Nanobody variants against the quinol monooxygenase YgiN

The target was the quinol monooxygenase YgiN from Alphaproteobacteria: MSKARLLVELDVIPDQADAFVAMFLSEFVSRSRTEDGCEQYELWRDPANPAKMTIIEVWRDQAALDVHLSQSWFGDWAPKMEAMQATPLVVRALASVED

The starting nanobody, numbered sequentially along its chain, was: EVQLVESGGGLVQPGGSLRLSCAASGFTSGDLIMSWVRQAPGKGLEWVADINTFYGLTYYVDSVKGRFTISRDNAKKSLYLQMNSLRAEDTAVYYCARSRPAARDNPGSGHRGQGTLVTVSS

Computed backbone of the complex, before any changes:
Amino acid sequence: MSKARLLVELDVIPDQADAFVAMFLSEFVSRSRTEDGCEQYELWRDPANPAKMTIIEVWRDQAALDVHLSQSWFGDWAPKMEAMQATPLVVRALASVED
Amino acid sequence: EVQLVESGGGLVQPGGSLRLSCAASGFTSGDLIMSWVRQAPGKGLEWVADINTFYGLTYYVDSVKGRFTISRDNAKKSLYLQMNSLRAEDTAVYYCARSRPAARDNPGSGHRGQGTLVTVSS
């Protein structure tokens, strides 16, 4: 079974950074963690530049990630998240060397 | 209603390149995975590539990795497949598709267009 492991890099508009965190915890983290196959879903921020953040995601397999990205609530909130970003997000799909 | 129109197919020599386009309309904010699937003469549908519309993550069948690149332009609502180093076995009708779940597990699922023919022949 090949896990889906993502680092999602974000640059948030600086004066919206705290609002982004509150929205992301309320609307993305809370829902994502209840999904079947979600193994890790967290938002980390750079303490030296709090507008720079990373979403850490691990899903049991690619099918679980596909379901997550197909949720209607995700489609509803993704544009609102994008509107708070200073630049487009950057996604790194990774494999653990121990997989 | 989702409408998908493929274009860019044609005749090309082995080793050549083509770029396929898919014009997509009727999508809602929840429409999340776009795919290319293909059907070679006398064969069933084969999944080729997926792209997630929000994260931009891409996945490829092993036989095309390193040669084909799926991409999208969300502003133009377009999906692309850049095909390089084409081989005779890539000869097929190529379809773009919207899938839930991704087409790699069920290439016939979802909505697809009418297709565009790619012929790779010496």
């Amino acid at each position: 079974m090949s896990k889906a492991r993502l680092l999602v890099e974000l640059d948030v508009i600086p004066d919206q950074a705290d609002a982004f965190v509150a929205m992301f915890l309320s609307e993305f983290v809370s829902r994502s963690r209840t999904e079947d196959g979600c193994e890790q879903y967290e938002l980390w921020r750079d303490p030296a530049n709090p507008a720079k953040m990373t979403i850490i995601e691990v899903w049991r397999d690619q099918a679980a990630l596909d379901v997550h990205l197909s949720q209607s609530w995700f489609g509803d909130w993704a544009p609102k998240m994008e509107a708070m970003q200073a630049t487009p997000l950057v996604v790194r799909a990774l494999a653990s060397v121990e997989d | 209603e989702v409408q998908l129109v493929e274009s860019g197919g044609g005749l090309v020599q082995p080793g050549g390149s083509l770029r396929l386009s898919c014009a997509a309309s009727g999508f809602t904010s929840g429409d999340l995975i776009m795919s290319w699937v293909r059907q070679a003469p006398g064969k069933g549908l084969e999944w080729v590539a997926d792209i997630n519309t929000f994260y931009g993550l891409t996945y490829y069948v092993d036989s095309v990795k390193g040669r084909f690149t799926i991409s999208r332009d969300n502003a133009k609502k377009s999906l692309y497949l850049q095909m390089n180093s084409l081989r005779a076995e890539d000869t097929a009708v190529y379809y773009c598709a919207r899938s839930r779940p991704a087409a790699r597990d069920n290439p016939g699922s979802g909505h697809r267009g009418q297709g565009t023919l790619v012929t790779v022949s010496s």

All structures and binding effects here were computed rather than measured, and they may be mistaken.

The first candidate carried Ile33Trp in the binder's CDR1, where isoleucine had rested against the target's Asp66. It was a far better predicted binder and became the incumbent, the design on which further mutations were made. The tryptophan lay against the target's Leu69 and hydrogen-bonded to that residue's backbone and to Ser70. A broad ring with its own hydrogen-bond donor probably suited this partly polar stretch of helix.

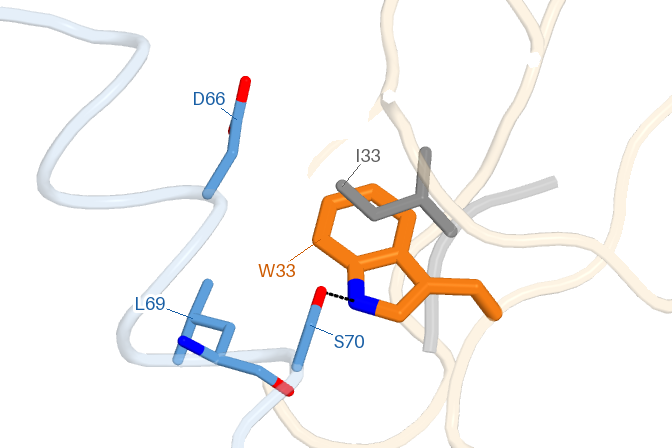
Ile33Trp, with the old side chain in gray, the new one in orange, and the target's Asp66, Leu69 and Ser70 in blue. Only one of the repeated predictions is pictured each time, with dashes for its possible hydrogen bonds; the discussion ignores those that don't recur across predictions.

Ser29Phe replaced a CDR1 serine that had only grazed the target's Gly75 and Pro79. Predicted binding was weaker. The phenylalanine found no lasting partner, and although the binder's Trp33 gained the target's Asp66, its Leu32 lost Gly75 and its Pro101 lost Asp66. The extra bulk may have shifted the fit.

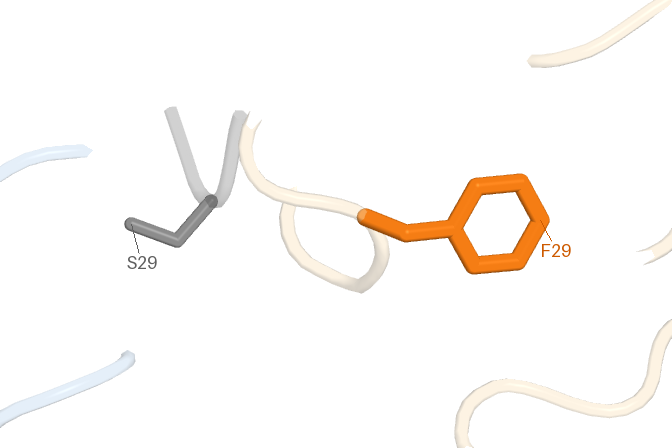
Ser29Phe, with the earlier binder laid onto the new pose.

Trp33Ser + Phe54Thr put small polar residues in place of the CDR1 tryptophan and a CDR2 phenylalanine, which had touched the target's Phe74, Ala78, Met81, Glu82 and Leu89. The predicted loss was large, and the binder could not be placed reliably. Too much hydrophobic surface had probably gone at once, though neither mutation could be blamed individually.

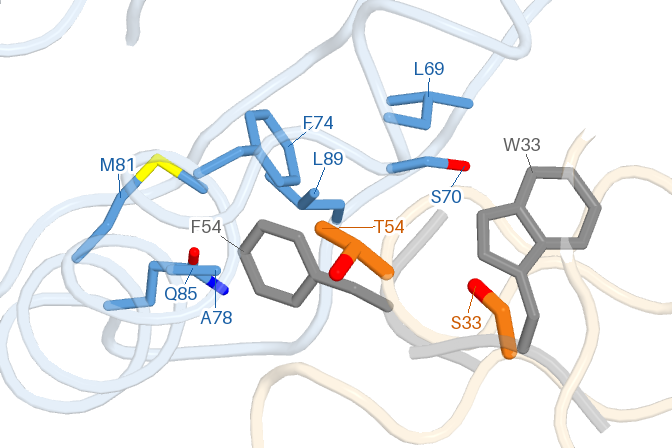
Trp33Ser + Phe54Thr, with target residues including Leu69, Ser70, Phe74 and Ala78.

In CDR3, Arg104Tyr removed an arginine that had formed a salt bridge with the target's Asp66. This candidate was inferior by the score. Tyrosine made no consistent contact, suggesting that a neutral ring could not replace a positive charge beside the aspartate.

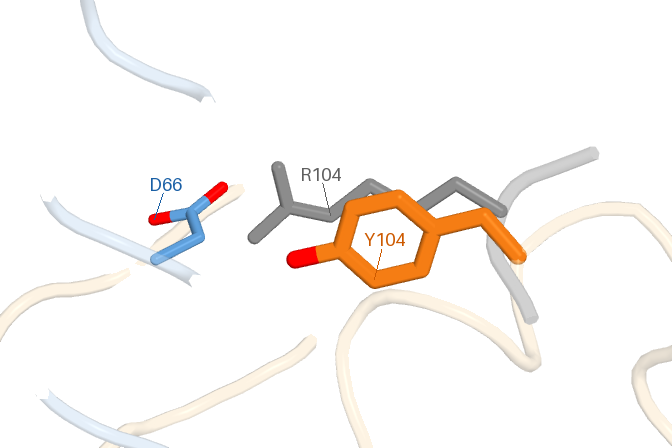
Arg104Tyr and the target's Asp66.

Asn52His changed a CDR2 residue that had leaned on the target's Leu69. It brought a predicted gain and was kept. Histidine held that contact, hydrogen-bonded to the Leu69 backbone and reached Phe74, while the binder's Leu32 traded the target's Phe74 for Ser70. The adjusted fit may have helped in this setting, though it was unclear which contact mattered.

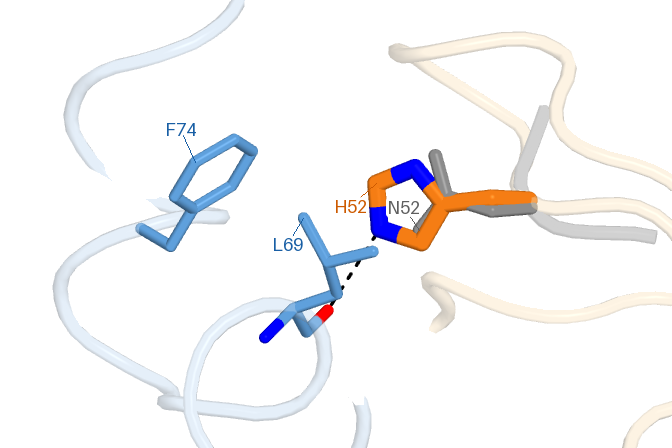
Asn52His beside the target's Leu69 and Phe74.

His52Trp + Phe54Arg altered two CDR2 residues that both touched the target's Phe74, with the histidine also on Leu69 and the phenylalanine on Ala78. The result was a far poorer predicted binder with no dependable placement on the target. Crowding at position 52, a charge against hydrophobic surface at position 54, or both could have been responsible.

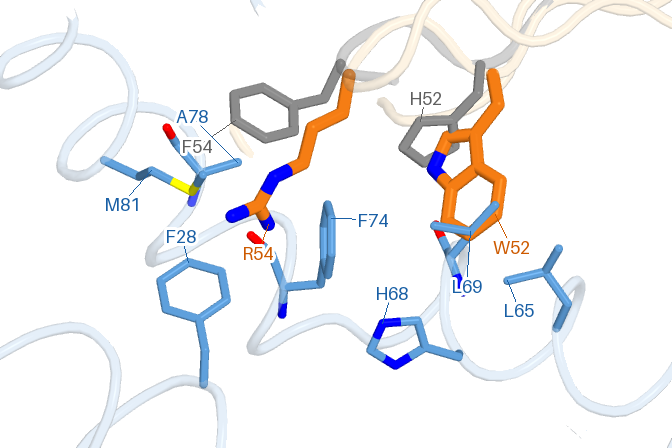
His52Trp + Phe54Arg laid onto the earlier design's pose, with target residues including Leu69, Phe74 and Ala78.

Arg100Lys + Ala102Pro changed CDR3, where the arginine had just brushed the target's Ser70 and the alanine had no regular partner. Predicted binding was stronger, making this the incumbent. Lys100 lay against Ser70, bonded to it through its own backbone and also hydrogen-bonded to the target's Ser72. Pro102 took over contact with Asp66 from the binder's Pro101. Proline may have steadied the loop enough to offset the binder's Asp105 coming near the similarly charged Asp66, but the two mutations' contributions could not be separated.

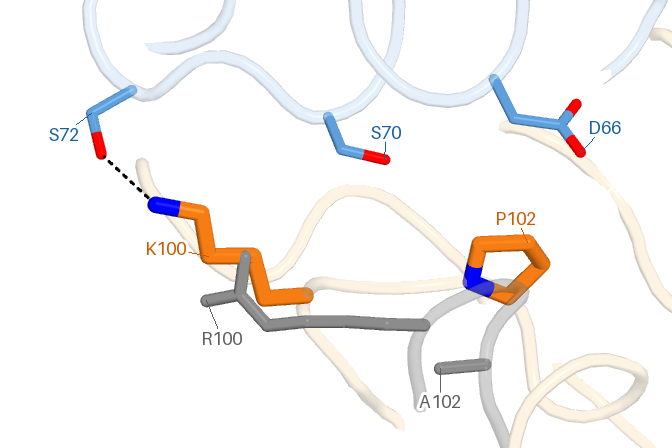
Arg100Lys + Ala102Pro with the target's Asp66, Ser70 and Ser72.

Tyr59Asn shortened a CDR2 side chain that had both packed against and hydrogen-bonded to the target's Gln62. The mutation was predicted to be harmful. Asparagine can form hydrogen bonds too, but it made no stable contact here, probably because it lacked the reach.

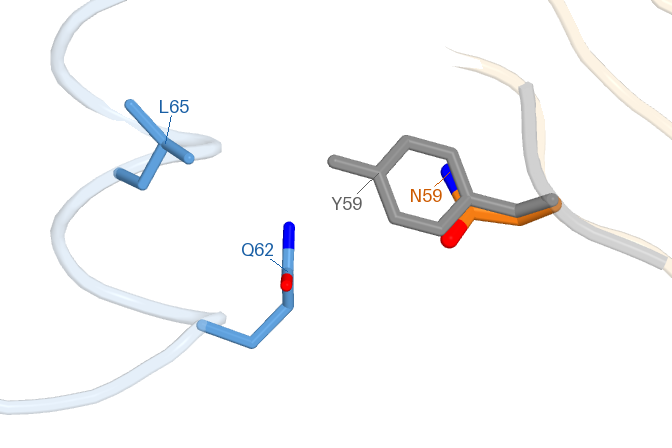
Tyr59Asn with the target's Gln62 and Leu65.

Trp33Thr exchanged the CDR1 ring that had covered the target's Leu69 and bonded to Ser70. Predicted binding was much weaker. Threonine did not engage the target, and the binder's Leu32, Lys100 and Pro102 each lost a contact too. The tryptophan therefore seemed to support the seating of both CDR1 and CDR3.

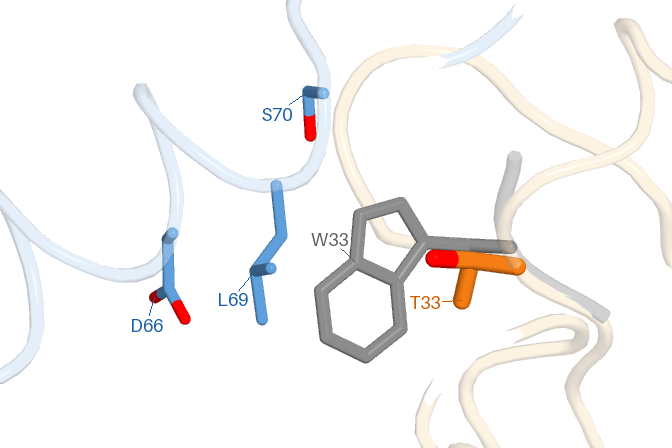
Trp33Thr with the target's Asp66, Leu69 and Ser70.

Arg104Asn put a short, neutral amide in place of the CDR3 arginine paired with the target's Asp66. It gave a poorer predicted binder. The salt bridge disappeared, as did the hydrogen bonds from the binder's Lys100. As with tyrosine, the likely problem was the missing long, positively charged side chain.

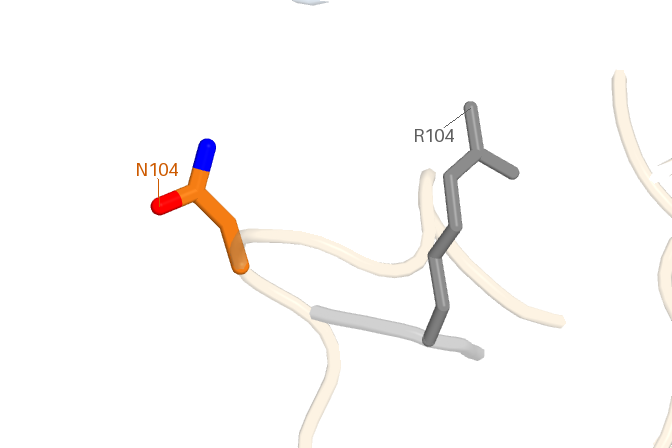
Arg104Asn, with the earlier binder superimposed on the new pose.

Phe54Val + Pro101Gly involved two loops. The CDR2 phenylalanine had been touching the target's Phe74, Ala78, Pro79 and Glu82, while the CDR3 proline had skimmed Ser70. The pair was superior by the score and was carried forward. Valine kept only Phe74 and Ala78, glycine remained at the margin, and the binder's Lys100 lost its bond to Ser72. These contacts did not explain the gain, but they suggested that a small hydrophobic residue was enough at position 54.

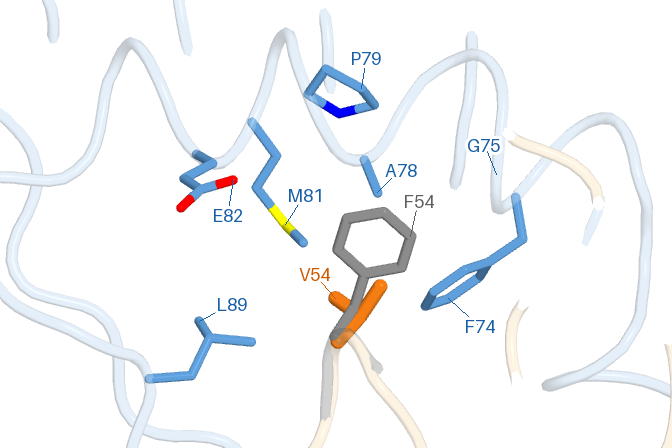
Phe54Val with target residues including Phe74, Ala78, Pro79 and Glu82.

Leu32Tyr + Trp33Tyr changed neighbors in CDR1. Leucine had nestled against the target's Ser70, Phe74 and Gly75, and tryptophan had engaged Leu69 and Ser70. A large predicted loss followed. Tyr32 touched only Gly75, bonding to its backbone, while Tyr33 kept Leu69 but lacked the bond to Ser70. Either change could have loosened the fit.

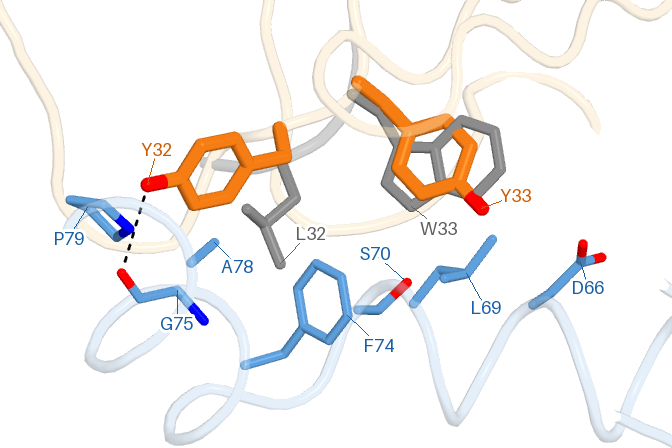
Leu32Tyr + Trp33Tyr with target residues including Leu69, Ser70, Phe74 and Gly75.

Pro102Trp enlarged the CDR3 residue that had sat against the target's Asp66. This candidate was far inferior by the score. Tryptophan touched both Asp66 and Val67, but the binder's Lys100 lost its backbone bond to Ser70. The loop's shape probably mattered more than the added contact.

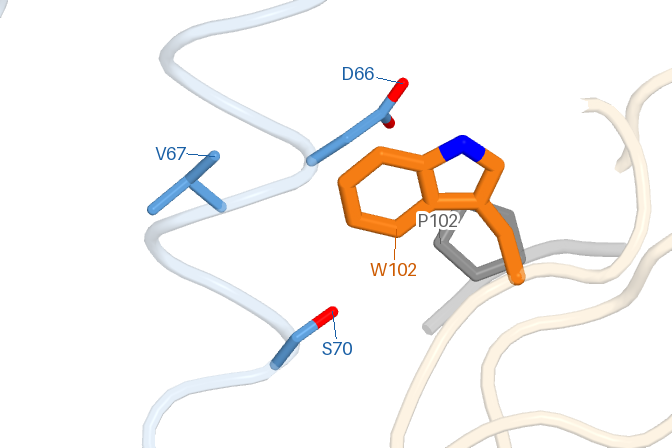
Pro102Trp with the target's Asp66, Val67 and Ser70.

His52Ala trimmed the CDR2 histidine that had touched the target's Leu69 and Phe74 and bonded to the Leu69 backbone. It was predicted to be harmless, with no clear benefit, so the incumbent stayed. Alanine retained only the packing against Leu69, while the binder's Trp33 gained Asp66 and its Leu32 lost Phe74. Despite histidine's earlier advantage over asparagine, its ring and hydrogen bond appeared dispensable in this design.

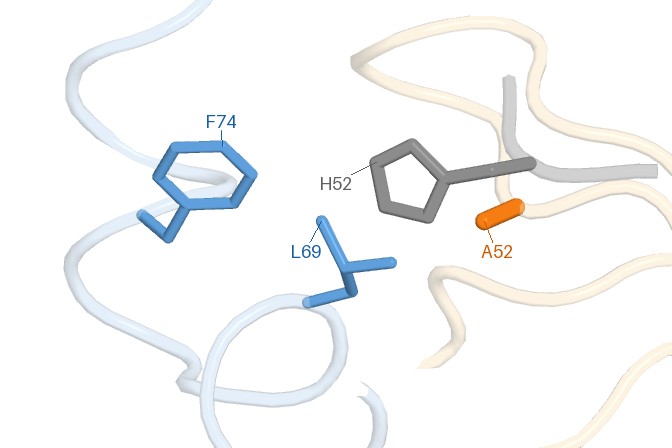
His52Ala beside the target's Leu69 and Phe74.

Thr28Asp + Gly30Ser altered two CDR1 residues that had no persistent contact with the target. Predicted binding was essentially unchanged, and the pair was not adopted. Ser30 reached the target's Ser72 while Asp28 stayed free, which suggested that both lay too near the rim to matter much.

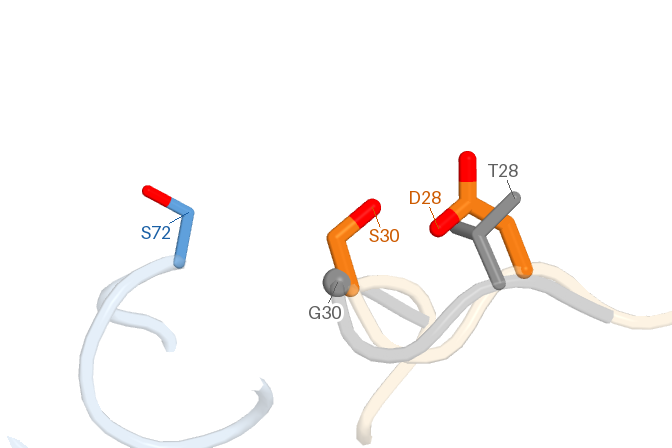
Thr28Asp + Gly30Ser and the target's Ser72.

Leu32Tyr + Lys100Arg replaced the CDR1 leucine on the target's Ser70, Phe74 and Gly75, along with the CDR3 lysine whose backbone bonded to Ser70. It was a much poorer predicted binder. Arginine preserved that bond, but Tyr32 no longer touched Ser70, and the binder's Ser29 lost its contacts with the target's Gly75 and Asp76. The pattern pointed toward a disturbed CDR1 without proving it.

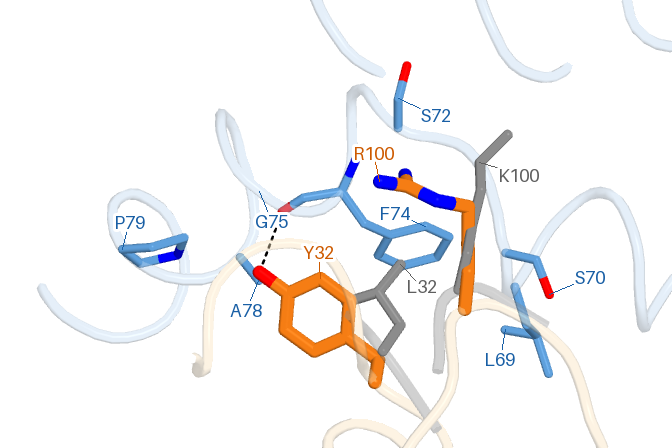
Leu32Tyr + Lys100Arg with target residues including Ser70, Phe74 and Gly75.

Leu32Tyr alone changed the same leucine, set against the target's Ser70, Phe74 and Gly75. It was predicted to be very harmful, enough that it could account for the losses of both pairs containing it. Tyrosine gained a hydrogen bond to the Gly75 backbone but left Ser70, while the binder's Ser29 lost its bond to Asp76 and its Val54 lost Ala78. The larger ring probably pushed its neighbors out of position.

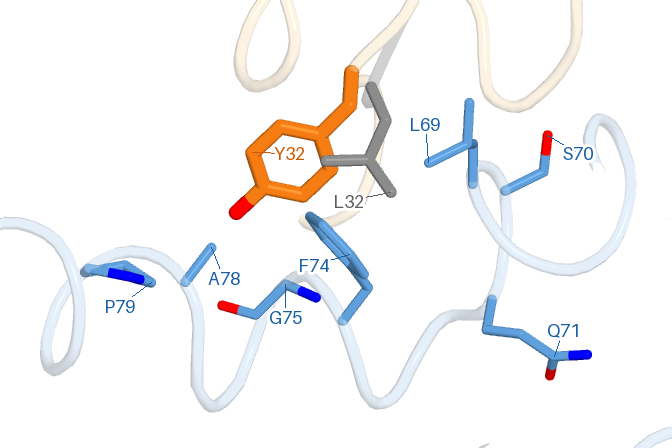
Leu32Tyr with target residues including Ser70, Phe74, Gly75 and Ala78.

The best design overall carried Ile33Trp + Asn52His + Phe54Val + Arg100Lys + Pro101Gly + Ala102Pro. It was a far better predicted binder than the start, with a confidently modelled interface.

Its sequence was: EVQLVESGGGLVQPGGSLRLSCAASGFTSGDLWMSWVRQAPGKGLEWVADIHTVYGLTYYVDSVKGRFTISRDNAKKSLYLQMNSLRAEDTAVYYCARSKGPARDNPGSGHRGQGTLVTVSS

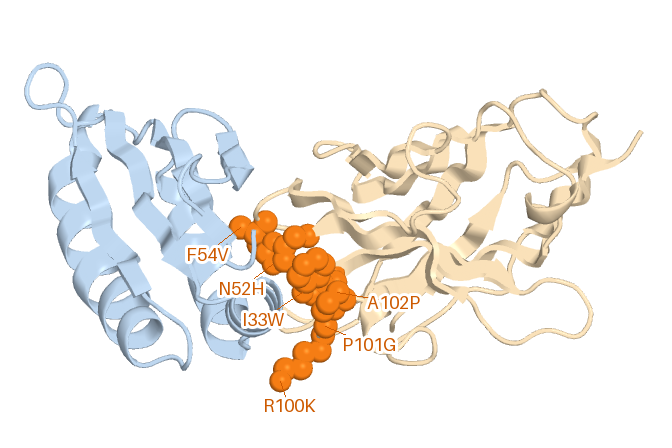
The final complex, with the target in pale blue, the binder in pale orange and side chains that differ from the start as orange spheres.

Taken together, the predictions favored a binder fitted closely to the target's mostly helical surface from Gln62 to Ala78. In CDR1, that meant tryptophan at 33 against Leu69 and Ser70, and leucine at 32 against Ser70, Phe74 and Gly75. In CDR3, it meant arginine at 104 and proline at 102 facing Asp66, with the backbone at 100 bonded to Ser70.

In CDR2, the predictions favored a tyrosine at 59 long enough to reach Gln62 and a hydrophobic residue at 54, where valine sufficed, while position 52 accepted histidine or alanine. The binder's Tyr55 and Leu57 covered the target's strand residues Leu6 and Val91, with Tyr55 also bonding to Glu57, although neither was varied. The changes to avoid were bulky aromatics at 29, 32 or 102, short side chains at 33 or 59, and loss of the positive charge at 104.